# Fitting an antibody to a greasy patch with an acidic border

Exposed leucines and valines favor a nonpolar cover, but nearby carboxylates and backbone groups need polar partners once water is pushed aside. This site on a bacterial HPr family phosphocarrier protein presents both kinds of surface, and the binder, an antibody Fv, has to accommodate them together.

Target sequence: MNTRLTVNLNDFAKARKFSNETSKFLSEIDVIRGRYVVDGKSALGILTIDLSKPVDVEIHSSDPYEIKRFNDIMGEFV

Starting antibody: VH: QVQLVQSGAEVKKPGSSVKVSCKASGYIFTGDIVNWVRQAPGQGLEWMGWIVPLRGVAYYNPKFKGRVTITADKSTSTAYMELSSLRSEDTAVYYCARMNYHKGMVYWGQGTTVTVSS VL: DIVMTQSPDSLAVSLGERATINCRSSQSLLGSRGINRLEWYQQKPGQPPKLLIYKASTRASGVPDRFSGSGSGTDFTLTISSLQAEDVAVYYCFHSYNDLQTFGGGTKVEIK

Predicted starting complex, target first:
Amino acid sequence: MNTRLTVNLNDFAKARKFSNETSKFLSEIDVIRGRYVVDGKSALGILTIDLSKPVDVEIHSSDPYEIKRFNDIMGEFV
Amino acid sequence: QVQLVQSGAEVKKPGSSVKVSCKASGYIFTGDIVNWVRQAPGQGLEWMGWIVPLRGVAYYNPKFKGRVTITADKSTSTAYMELSSLRSEDTAVYYCARMNYHKGMVYWGQGTTVTVSS
Amino acid sequence: DIVMTQSPDSLAVSLGERATINCRSSQSLLGSRGINRLEWYQQKPGQPPKLLIYKASTRASGVPDRFSGSGSGTDFTLTISSLQAEDVAVYYCFHSYNDLQTFGGGTKVEIK
Repeated sequence: MNTRLTVNLNDFAKARKFSNETSKFLSEIDVIRGRYVVDGKSALGILTIDLSKPVDVEIHSSDPYEIKRFNDIMGEFV
Repeated sequence: QVQLVQSGAEVKKPGSSVKVSCKASGYIFTGDIVNWVRQAPGQGLEWMGWIVPLRGVAYYNPKFKGRVTITADKSTSTAYMELSSLRSEDTAVYYCARMNYHKGMVYWGQGTTVTVSS
Repeated sequence: DIVMTQSPDSLAVSLGERATINCRSSQSLLGSRGINRLEWYQQKPGQPPKLLIYKASTRASGVPDRFSGSGSGTDFTLTISSLQAEDVAVYYCFHSYNDLQTFGGGTKVEIK
């Protein structure tokens, strides 16, 4: 199970659903494109990224249950 | 150099609408955010909403109960804020500000005075 | 909604003395990578606001060293180490932690 995944947020509906899902996690989540990093729970930040290309999402957790849930939920955006 | 130039002062009757424009010059940036902020006489700053012009996606302060519409025209680098059903308490200076997600509202328009009186 | 509470509402300080302004948020503004999404703005009479500090403690370009920001989470401070005449203004804290953004009520700083 991975703490960092590559996702596709290439339309507004996906990006909006993504931020709703990430907001349900207690651990910090980053959305990363190269050197550009935004808070993965922030629709404001996510909408500033060029979403025509895949981005990385990373959860900062050591809880195996939370990491499993992260992989399950993020799977719809992979 | 980046400038934000707003439309001129307006005098309006209660119940009418006002549309303020904010034209960016010296810059085209499709990932930036435009905020709208107002200030009633003698009062503090009040956030009204933001738009990401590239996406056409806007978000609003719910205090305005759907009376605010924020739009952008990418081809003219112009953002707009329309406030409907005007009341006397809407008398304020209205600012647009360009926000960099990592640094905040770095560039501000000069302000547009809107006066609502009967 | 995140409520931003500033104190004091007004502050009179002698030239060259320290001015201290507090801002408290109803929820933590600490986001990913340890970044507080808290900013300070200065507004002089008749002018639009000007960004002073972002990420709670980083000075914006061109802002004099006498301005510093500190704090994390829910409690933040703007300090003017040696007040100058040109620092007479209203100071606002502001958060962009989530989609709803809010200014504090402002703190008016005057020469004593």

All structures and outcomes here are computed, with each edit judged from a predicted interface and nothing measured. Numbering runs sequentially along each chain and follows no antibody scheme. Antibody residues are marked heavy or light, and all others belong to the target. Each mutant is built on the best design so far, called the template, and compared with it.

## 1. Heavy Gly31Arg

Heavy Gly31, in CDR-H1, has no stable contact with the target. What does a long, positive side chain do here?

Prediction: The mutant scores about level with the template, which stays. The arginine only grazes target Thr48, probably too little to matter.

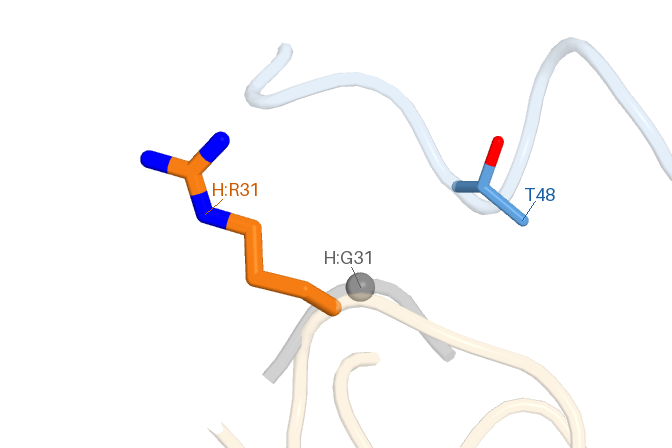
Heavy Gly31Arg near target Thr48, with the old side chain gray, the new one orange and target residues blue. Dashes in these pictures mark polar contacts in a single prediction; some don't hold up in repeat predictions, and the text doesn't count them.

## 2. Heavy Leu54Arg/light Ser32Asn

Heavy Leu54, in CDR-H2, makes no lasting contact. Light Ser32, in CDR-L1, hydrogen-bonds to target Asp30 and lies against Asp39, bonding to it through its own backbone. How do an arginine and an amide compare?

Prediction: The pair brings a predicted gain and becomes the template. Heavy Arg54 hydrogen-bonds to the Thr48 backbone. Light Asn32 keeps the Asp30 bond, adds one to the Ile29 backbone and packs against Glu28. Nearby, light Asp99 gains a bond to Ser42, while light Arg33 stops packing on Asp30. The added hydrogen bonds may explain the gain, but neither edit can be credited alone.

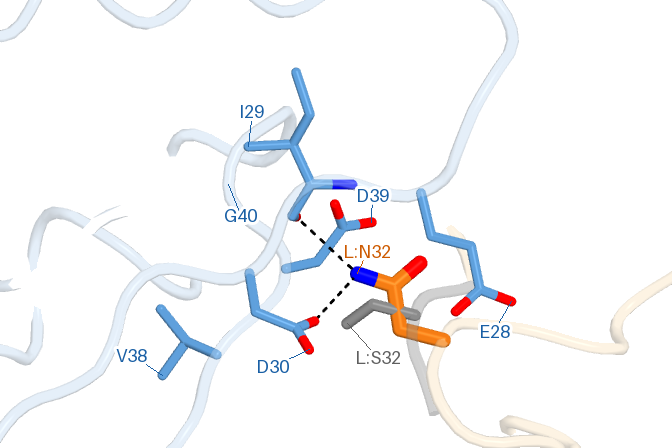
Light Ser32Asn beside target Glu28, Ile29, Asp30 and Asp39.

## 3. Heavy Tyr101His

Heavy Tyr101, in CDR-H3, rests on target Val38, Leu44 and Gly45 and hydrogen-bonds to the Asp39 backbone. Can a smaller aromatic ring do that job?

Prediction: The mutant scores far below the template and is dropped. No reliable binding pose emerges. Histidine is shorter and more polar, so it probably cannot both cover the nonpolar surface and reach the backbone.

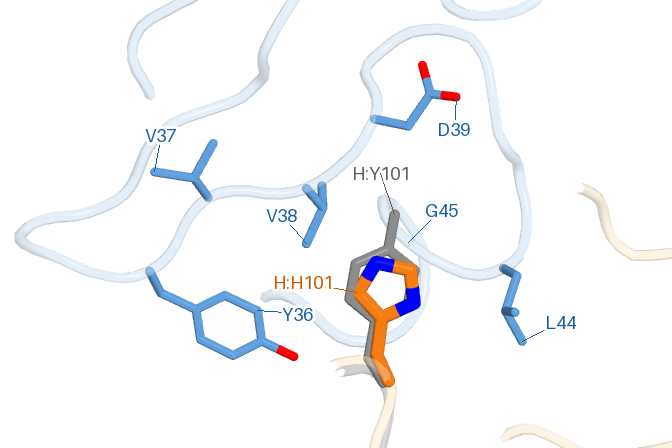
Heavy Tyr101His, overlaid on the template's pose, near target Val38, Asp39, Leu44 and Gly45.

## 4. Light Arg33Ser

Light Arg33, in CDR-L1, forms a salt bridge with target Asp30, packs against Val37 and bonds to Glu28 through its own backbone. What happens with a short, neutral serine?

Prediction: The edit is predicted to destabilize the complex severely, and the template stands. The mutant's placement is uncertain, so its contacts cannot be read. Serine lacks both the charge and the reach of arginine, a likely handicap on this acidic surface.

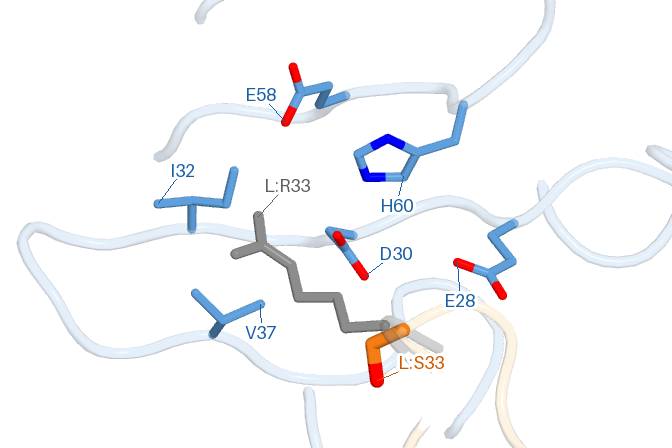
Light Arg33Ser, overlaid on the template's pose, near target Glu28, Asp30 and Val37.

## 5. Heavy Ile33Ser/Tyr101His

Heavy Ile33, in CDR-H1, packs against target Leu44 and Thr48, while heavy Tyr101 covers Val38, Leu44 and Gly45. How does the interface respond when both become smaller and more polar?

Prediction: A large predicted loss, with no dependable pose, leaves the template in place. The histidine edit does this much on its own, so the cost of losing the isoleucine remains unknown.

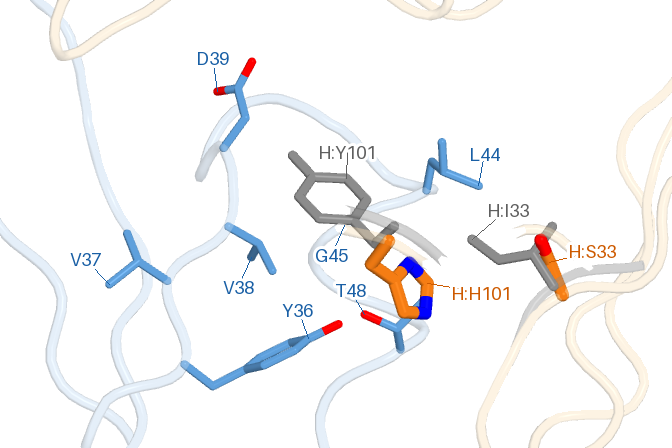
Heavy Ile33Ser/Tyr101His, overlaid on the template's pose, near target Val38, Leu44, Gly45 and Thr48.

## 6. Heavy Tyr59Phe

Heavy Tyr59, in CDR-H2, leans on target Ala43. Does its hydroxyl matter?

Prediction: The score hardly moves, and the tyrosine stays. Phenylalanine has no consistent contact with the target, which suggests that both the hydroxyl and the touch on Ala43 contribute little.

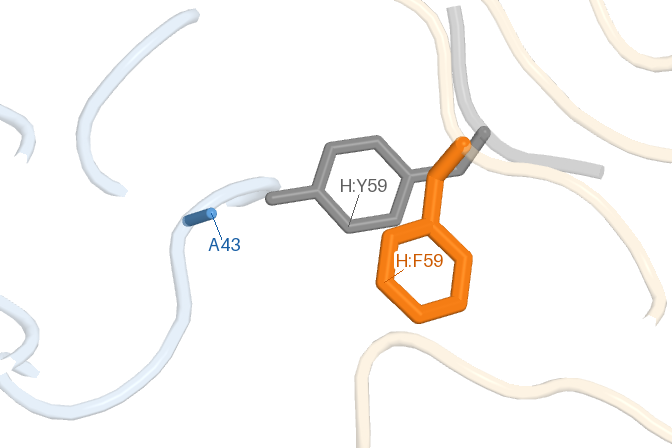
Heavy Tyr59Phe beside target Ala43.

## 7. Heavy Arg55Asn

Heavy Arg55, in CDR-H2, lies along target Leu47 and hydrogen-bonds to the Ile49 backbone. What follows from a shorter, uncharged donor?

Prediction: This mutant scores above the template and replaces it. Heavy Asn55 bonds to the Leu47 backbone. However, heavy Tyr59 and light Asp99 lose their packing on Ala43, and heavy Tyr101 loses its bond to Asp39, so the contacts do not readily explain the gain. A neutral amide may simply sit more comfortably between a hydrophobic patch and the positive heavy Arg54.

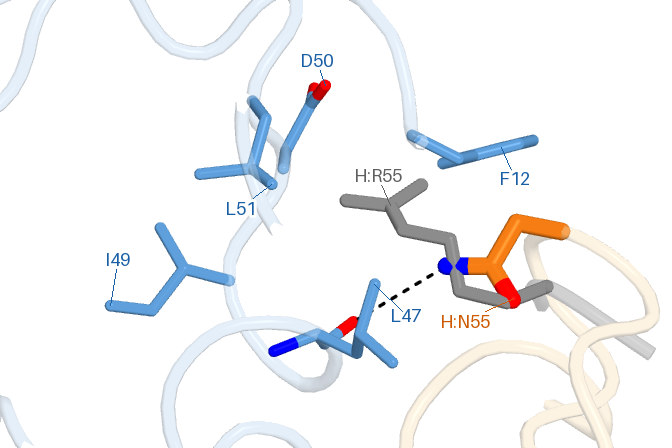
Heavy Arg55Asn near target Phe12, Leu47 and Ile49.

## 8. Light Asn32Asp

Light Asn32 packs against target Glu28 and Asp39 and hydrogen-bonds to Asp30 and the Ile29 backbone. What if the shape stays but the amide becomes a carboxylate?

Prediction: The mutant falls far below the template and is set aside. The aspartate still packs against Glu28 and Asp39, but both hydrogen bonds vanish and its negative charge sits close to Asp30 and Asp39. Repulsion and the loss of a donor, which serine and asparagine both supply, are the likely causes.

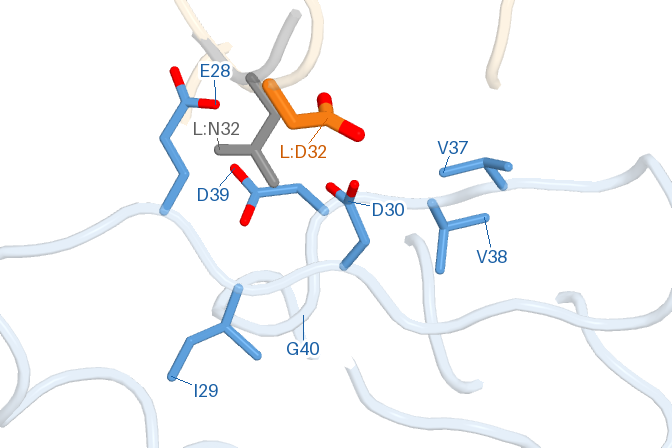
Light Asn32Asp among target Glu28, Ile29, Asp30 and Asp39.

## 9. Heavy Tyr101Ser

In the current template, heavy Tyr101 still packs on target Val38, Leu44 and Gly45. Is a hydroxyl without the ring enough?

Prediction: The predicted loss is large, no convincing pose is found, and the tyrosine is retained. Serine, like histidine, presumably leaves too much of this nonpolar surface uncovered.

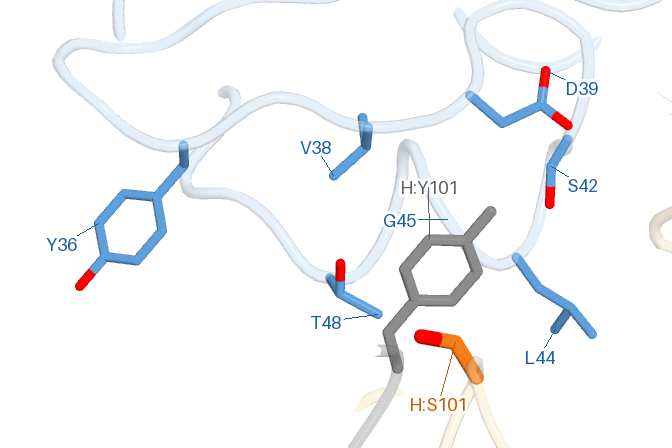
Heavy Tyr101Ser near target Val38, Leu44 and Gly45.

## 10. Heavy His102Val

Heavy His102, in CDR-H3, packs against target Tyr36 and hydrogen-bonds to the Val37 backbone. How does a branched hydrocarbon fare beside this strand?

Prediction: The edit is predicted to destabilize the complex and is not kept. Valine just brushes Tyr36, and its side chain cannot hydrogen-bond. Heavy Asn55 also loses its Leu47 bond. Heavy Arg54 and Tyr101 gain bonds to the Ile49 and Asp39 backbones, and heavy Tyr59 returns to Ala43, but these apparently do not make up for the histidine.

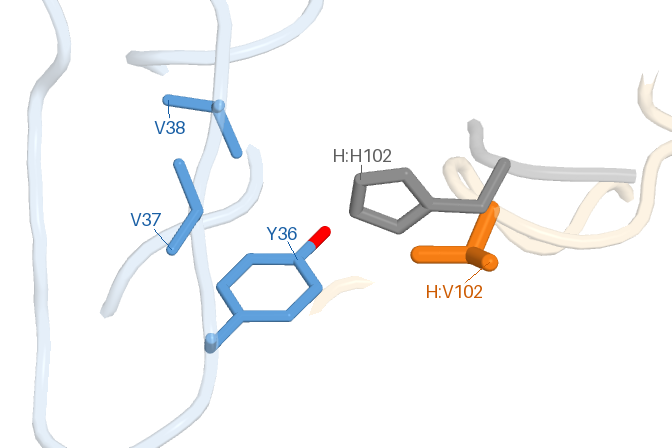
Heavy His102Val beside target Tyr36, Val37 and Val38.

## 11. Heavy Arg54Gln/Val57Leu

Heavy Arg54 now lies against target Asp50, and heavy Val57, also in CDR-H2, packs on Phe12 and Leu47. What comes of neutralizing one and enlarging the other?

Prediction: The pair scores well below the template, a large loss, and is discarded. Heavy Gln54 has no stable contact, while heavy Leu57 touches the same residues as valine. Heavy Asn55 and His102 lose their bonds to the target backbone. Lost attraction to Asp50 or crowding by leucine could be responsible, and this mutant cannot separate them.

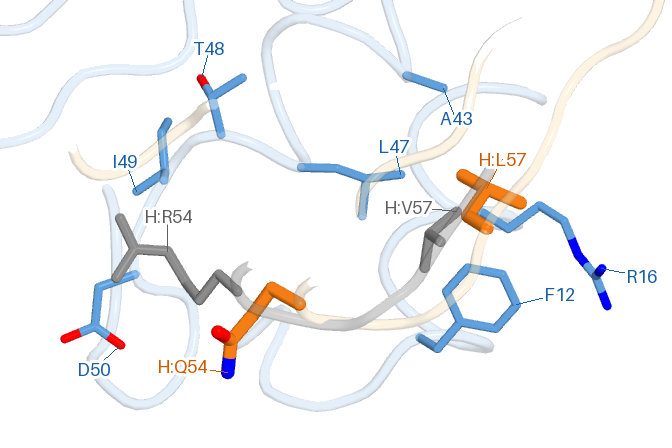
Heavy Arg54Gln/Val57Leu near target Phe12, Leu47, Thr48 and Asp50.

## 12. Heavy Asn55Gln

Heavy Asn55 hydrogen-bonds to the backbone of target Leu47. Does one more methylene make a difference?

Prediction: The two designs are roughly tied, so asparagine stays. Glutamine bonds to the Leu47 and Ile49 backbones and packs on Leu47, while heavy Tyr101 regains its Asp39 bond and light Asp99 its Ala43 contact. More contacts need not mean a better score, and either neutral amide seems to serve.

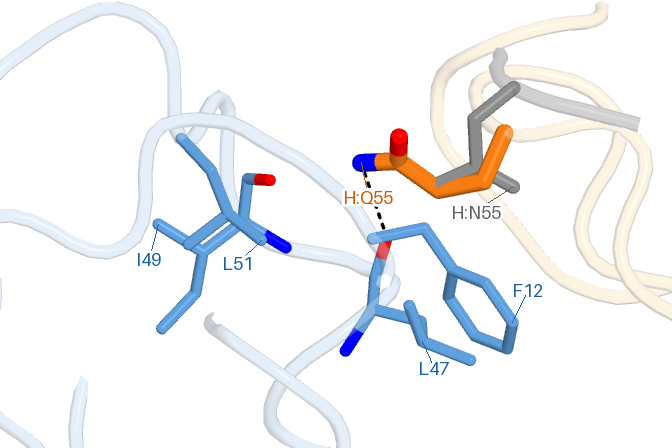
Heavy Asn55Gln near target Phe12, Leu47 and Ile49.

## 13. Light Gly31Ala

Light Gly31, in CDR-L1, makes only glancing contact with target Glu28. What does adding a methyl group do?

Prediction: The edit is predicted to stabilize the complex and enters the template. Alanine itself merely skims Glu28 and Asp39. However, light Asn32 switches its backbone partner from Ile29 to Val38, and heavy Tyr101 recovers its bond to the Asp39 backbone. The benefit may be indirect, since alanine restricts a loop that glycine leaves flexible.

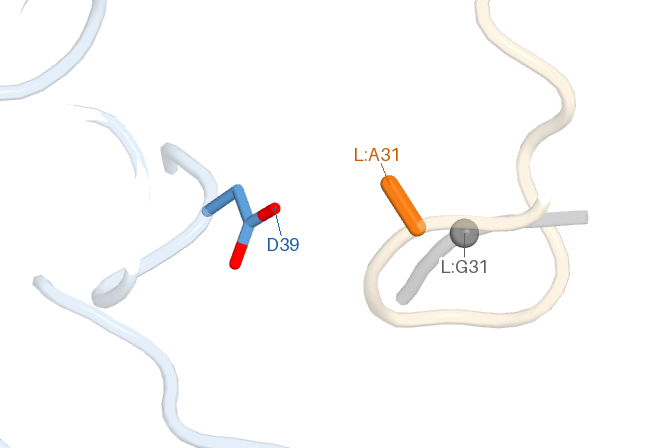
Light Gly31Ala beside target Asp39.

## 14. Light Arg33Tyr

Light Arg33 retains its salt bridge to target Asp30, its packing on Val37 and its backbone bond to Glu28. Can a large, neutral donor stand in?

Prediction: A large predicted loss keeps arginine in the template. Tyrosine preserves the backbone bond, packs on Glu28 and Asp30, and hydrogen-bonds to Asp30 and His60, but the salt bridge and Val37 contact are gone. Heavy Tyr101 and light Asn32 trade their target backbone bonds for bonds to Ser42 and Asp39, respectively. Together with the serine result, this suggests that the position needs positive charge.

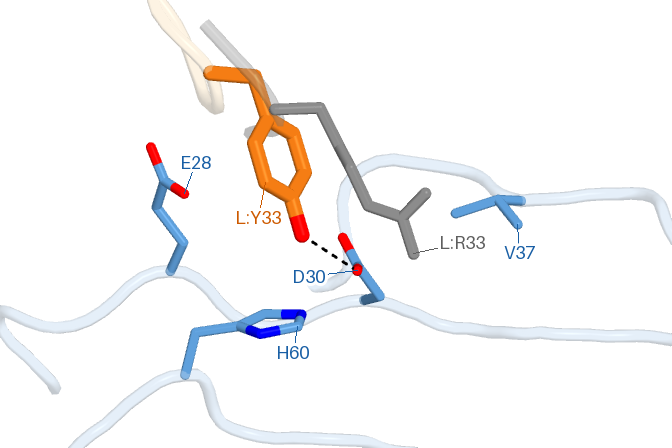
Light Arg33Tyr near target Glu28, Asp30, Val37 and His60.

## 15. Heavy Tyr101His

Heavy Tyr101 packs on target Val38, Leu44 and Gly45 and bonds to the Asp39 backbone. With heavy Asn55 and light Ala31 now present, how does histidine fare?

Prediction: Again the mutant scores far below the template, lacks a trustworthy pose and is dropped. The intervening edits do not appear to relieve the need for tyrosine's size and reach.

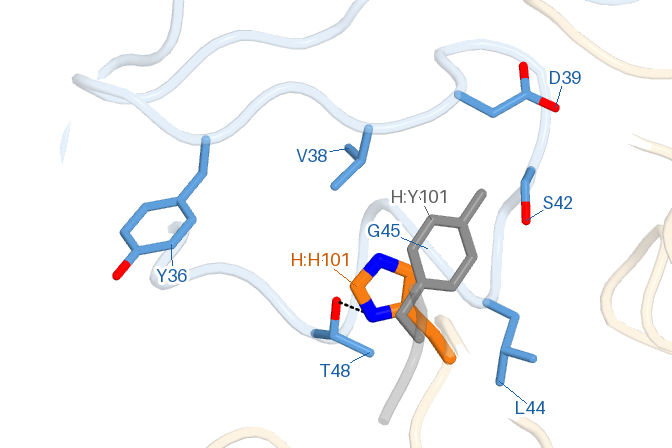
Heavy Tyr101His near target Val38, Asp39, Leu44 and Gly45.

## 16. Heavy Gly31Arg/light Asp99Glu

Heavy Gly31 remains clear of the target. Light Asp99, in CDR-L3, forms a salt bridge with target Arg16 and hydrogen-bonds to the Leu44 backbone. What happens when both grow longer?

Prediction: There is no appreciable change, and the template is kept. Heavy Arg31 finds no stable partner. Light Glu99 loses both polar contacts and only brushes Ala43 and Leu44, while light Ala31 settles against Asp39. The aspartate's contacts may be dispensable, although compensation elsewhere cannot be excluded.

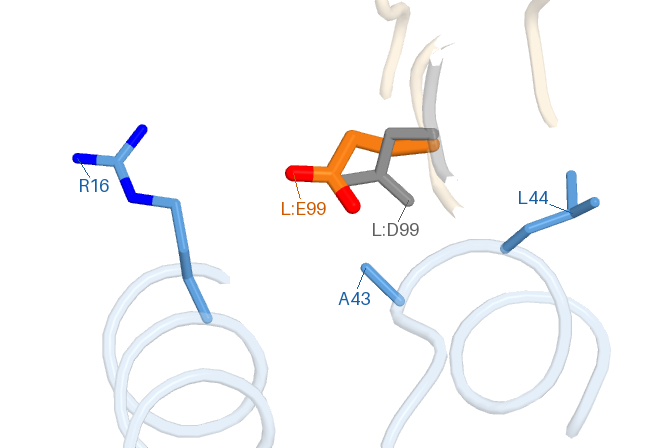
Light Asp99Glu near target Arg16, Ala43 and Leu44.

## The resulting design

The best design carries heavy Leu54Arg/Arg55Asn and light Gly31Ala/Ser32Asn. It scores far above the starting antibody, and its interface is predicted with confidence.

Final antibody: VH: QVQLVQSGAEVKKPGSSVKVSCKASGYIFTGDIVNWVRQAPGQGLEWMGWIVPRNGVAYYNPKFKGRVTITADKSTSTAYMELSSLRSEDTAVYYCARMNYHKGMVYWGQGTTVTVSS VL: DIVMTQSPDSLAVSLGERATINCRSSQSLLANRGINRLEWYQQKPGQPPKLLIYKASTRASGVPDRFSGSGSGTDFTLTISSLQAEDVAVYYCFHSYNDLQTFGGGTKVEIK

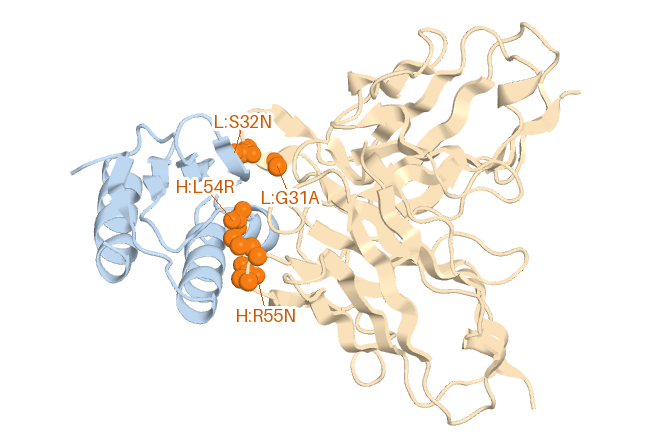
The whole final complex, with the target pale blue, the antibody pale orange and the side chains that differ from the start as orange spheres.

## What this target wants

On the nonpolar surface, the predictions favor tyrosine at heavy 101, covering target Val38, Leu44 and Gly45 and reaching the Asp39 backbone. Heavy Ile33, Trp50, Val52 and Val57 complete the modelled cover over Phe12, Leu44, Leu47 and Thr48, though none is tested alone.

At the acidic border, they favor arginine at light 33 to pair with target Asp30, a neutral donor such as asparagine at light 32, and alanine over glycine at light 31. For the exposed target backbone, they favor histidine at heavy 102 and a neutral amide at heavy 55. Arginine at heavy 54, near Thr48 and Asp50, also looks useful, although the evidence comes only from paired edits. Heavy 31, heavy 59 and light 99 tolerate the substitutions tried.

The predictions argue against shrinking heavy Tyr101, neutralizing light Arg33, replacing heavy His102 with a small hydrophobic residue, or placing a negative charge at light 32 among the target's carboxylates.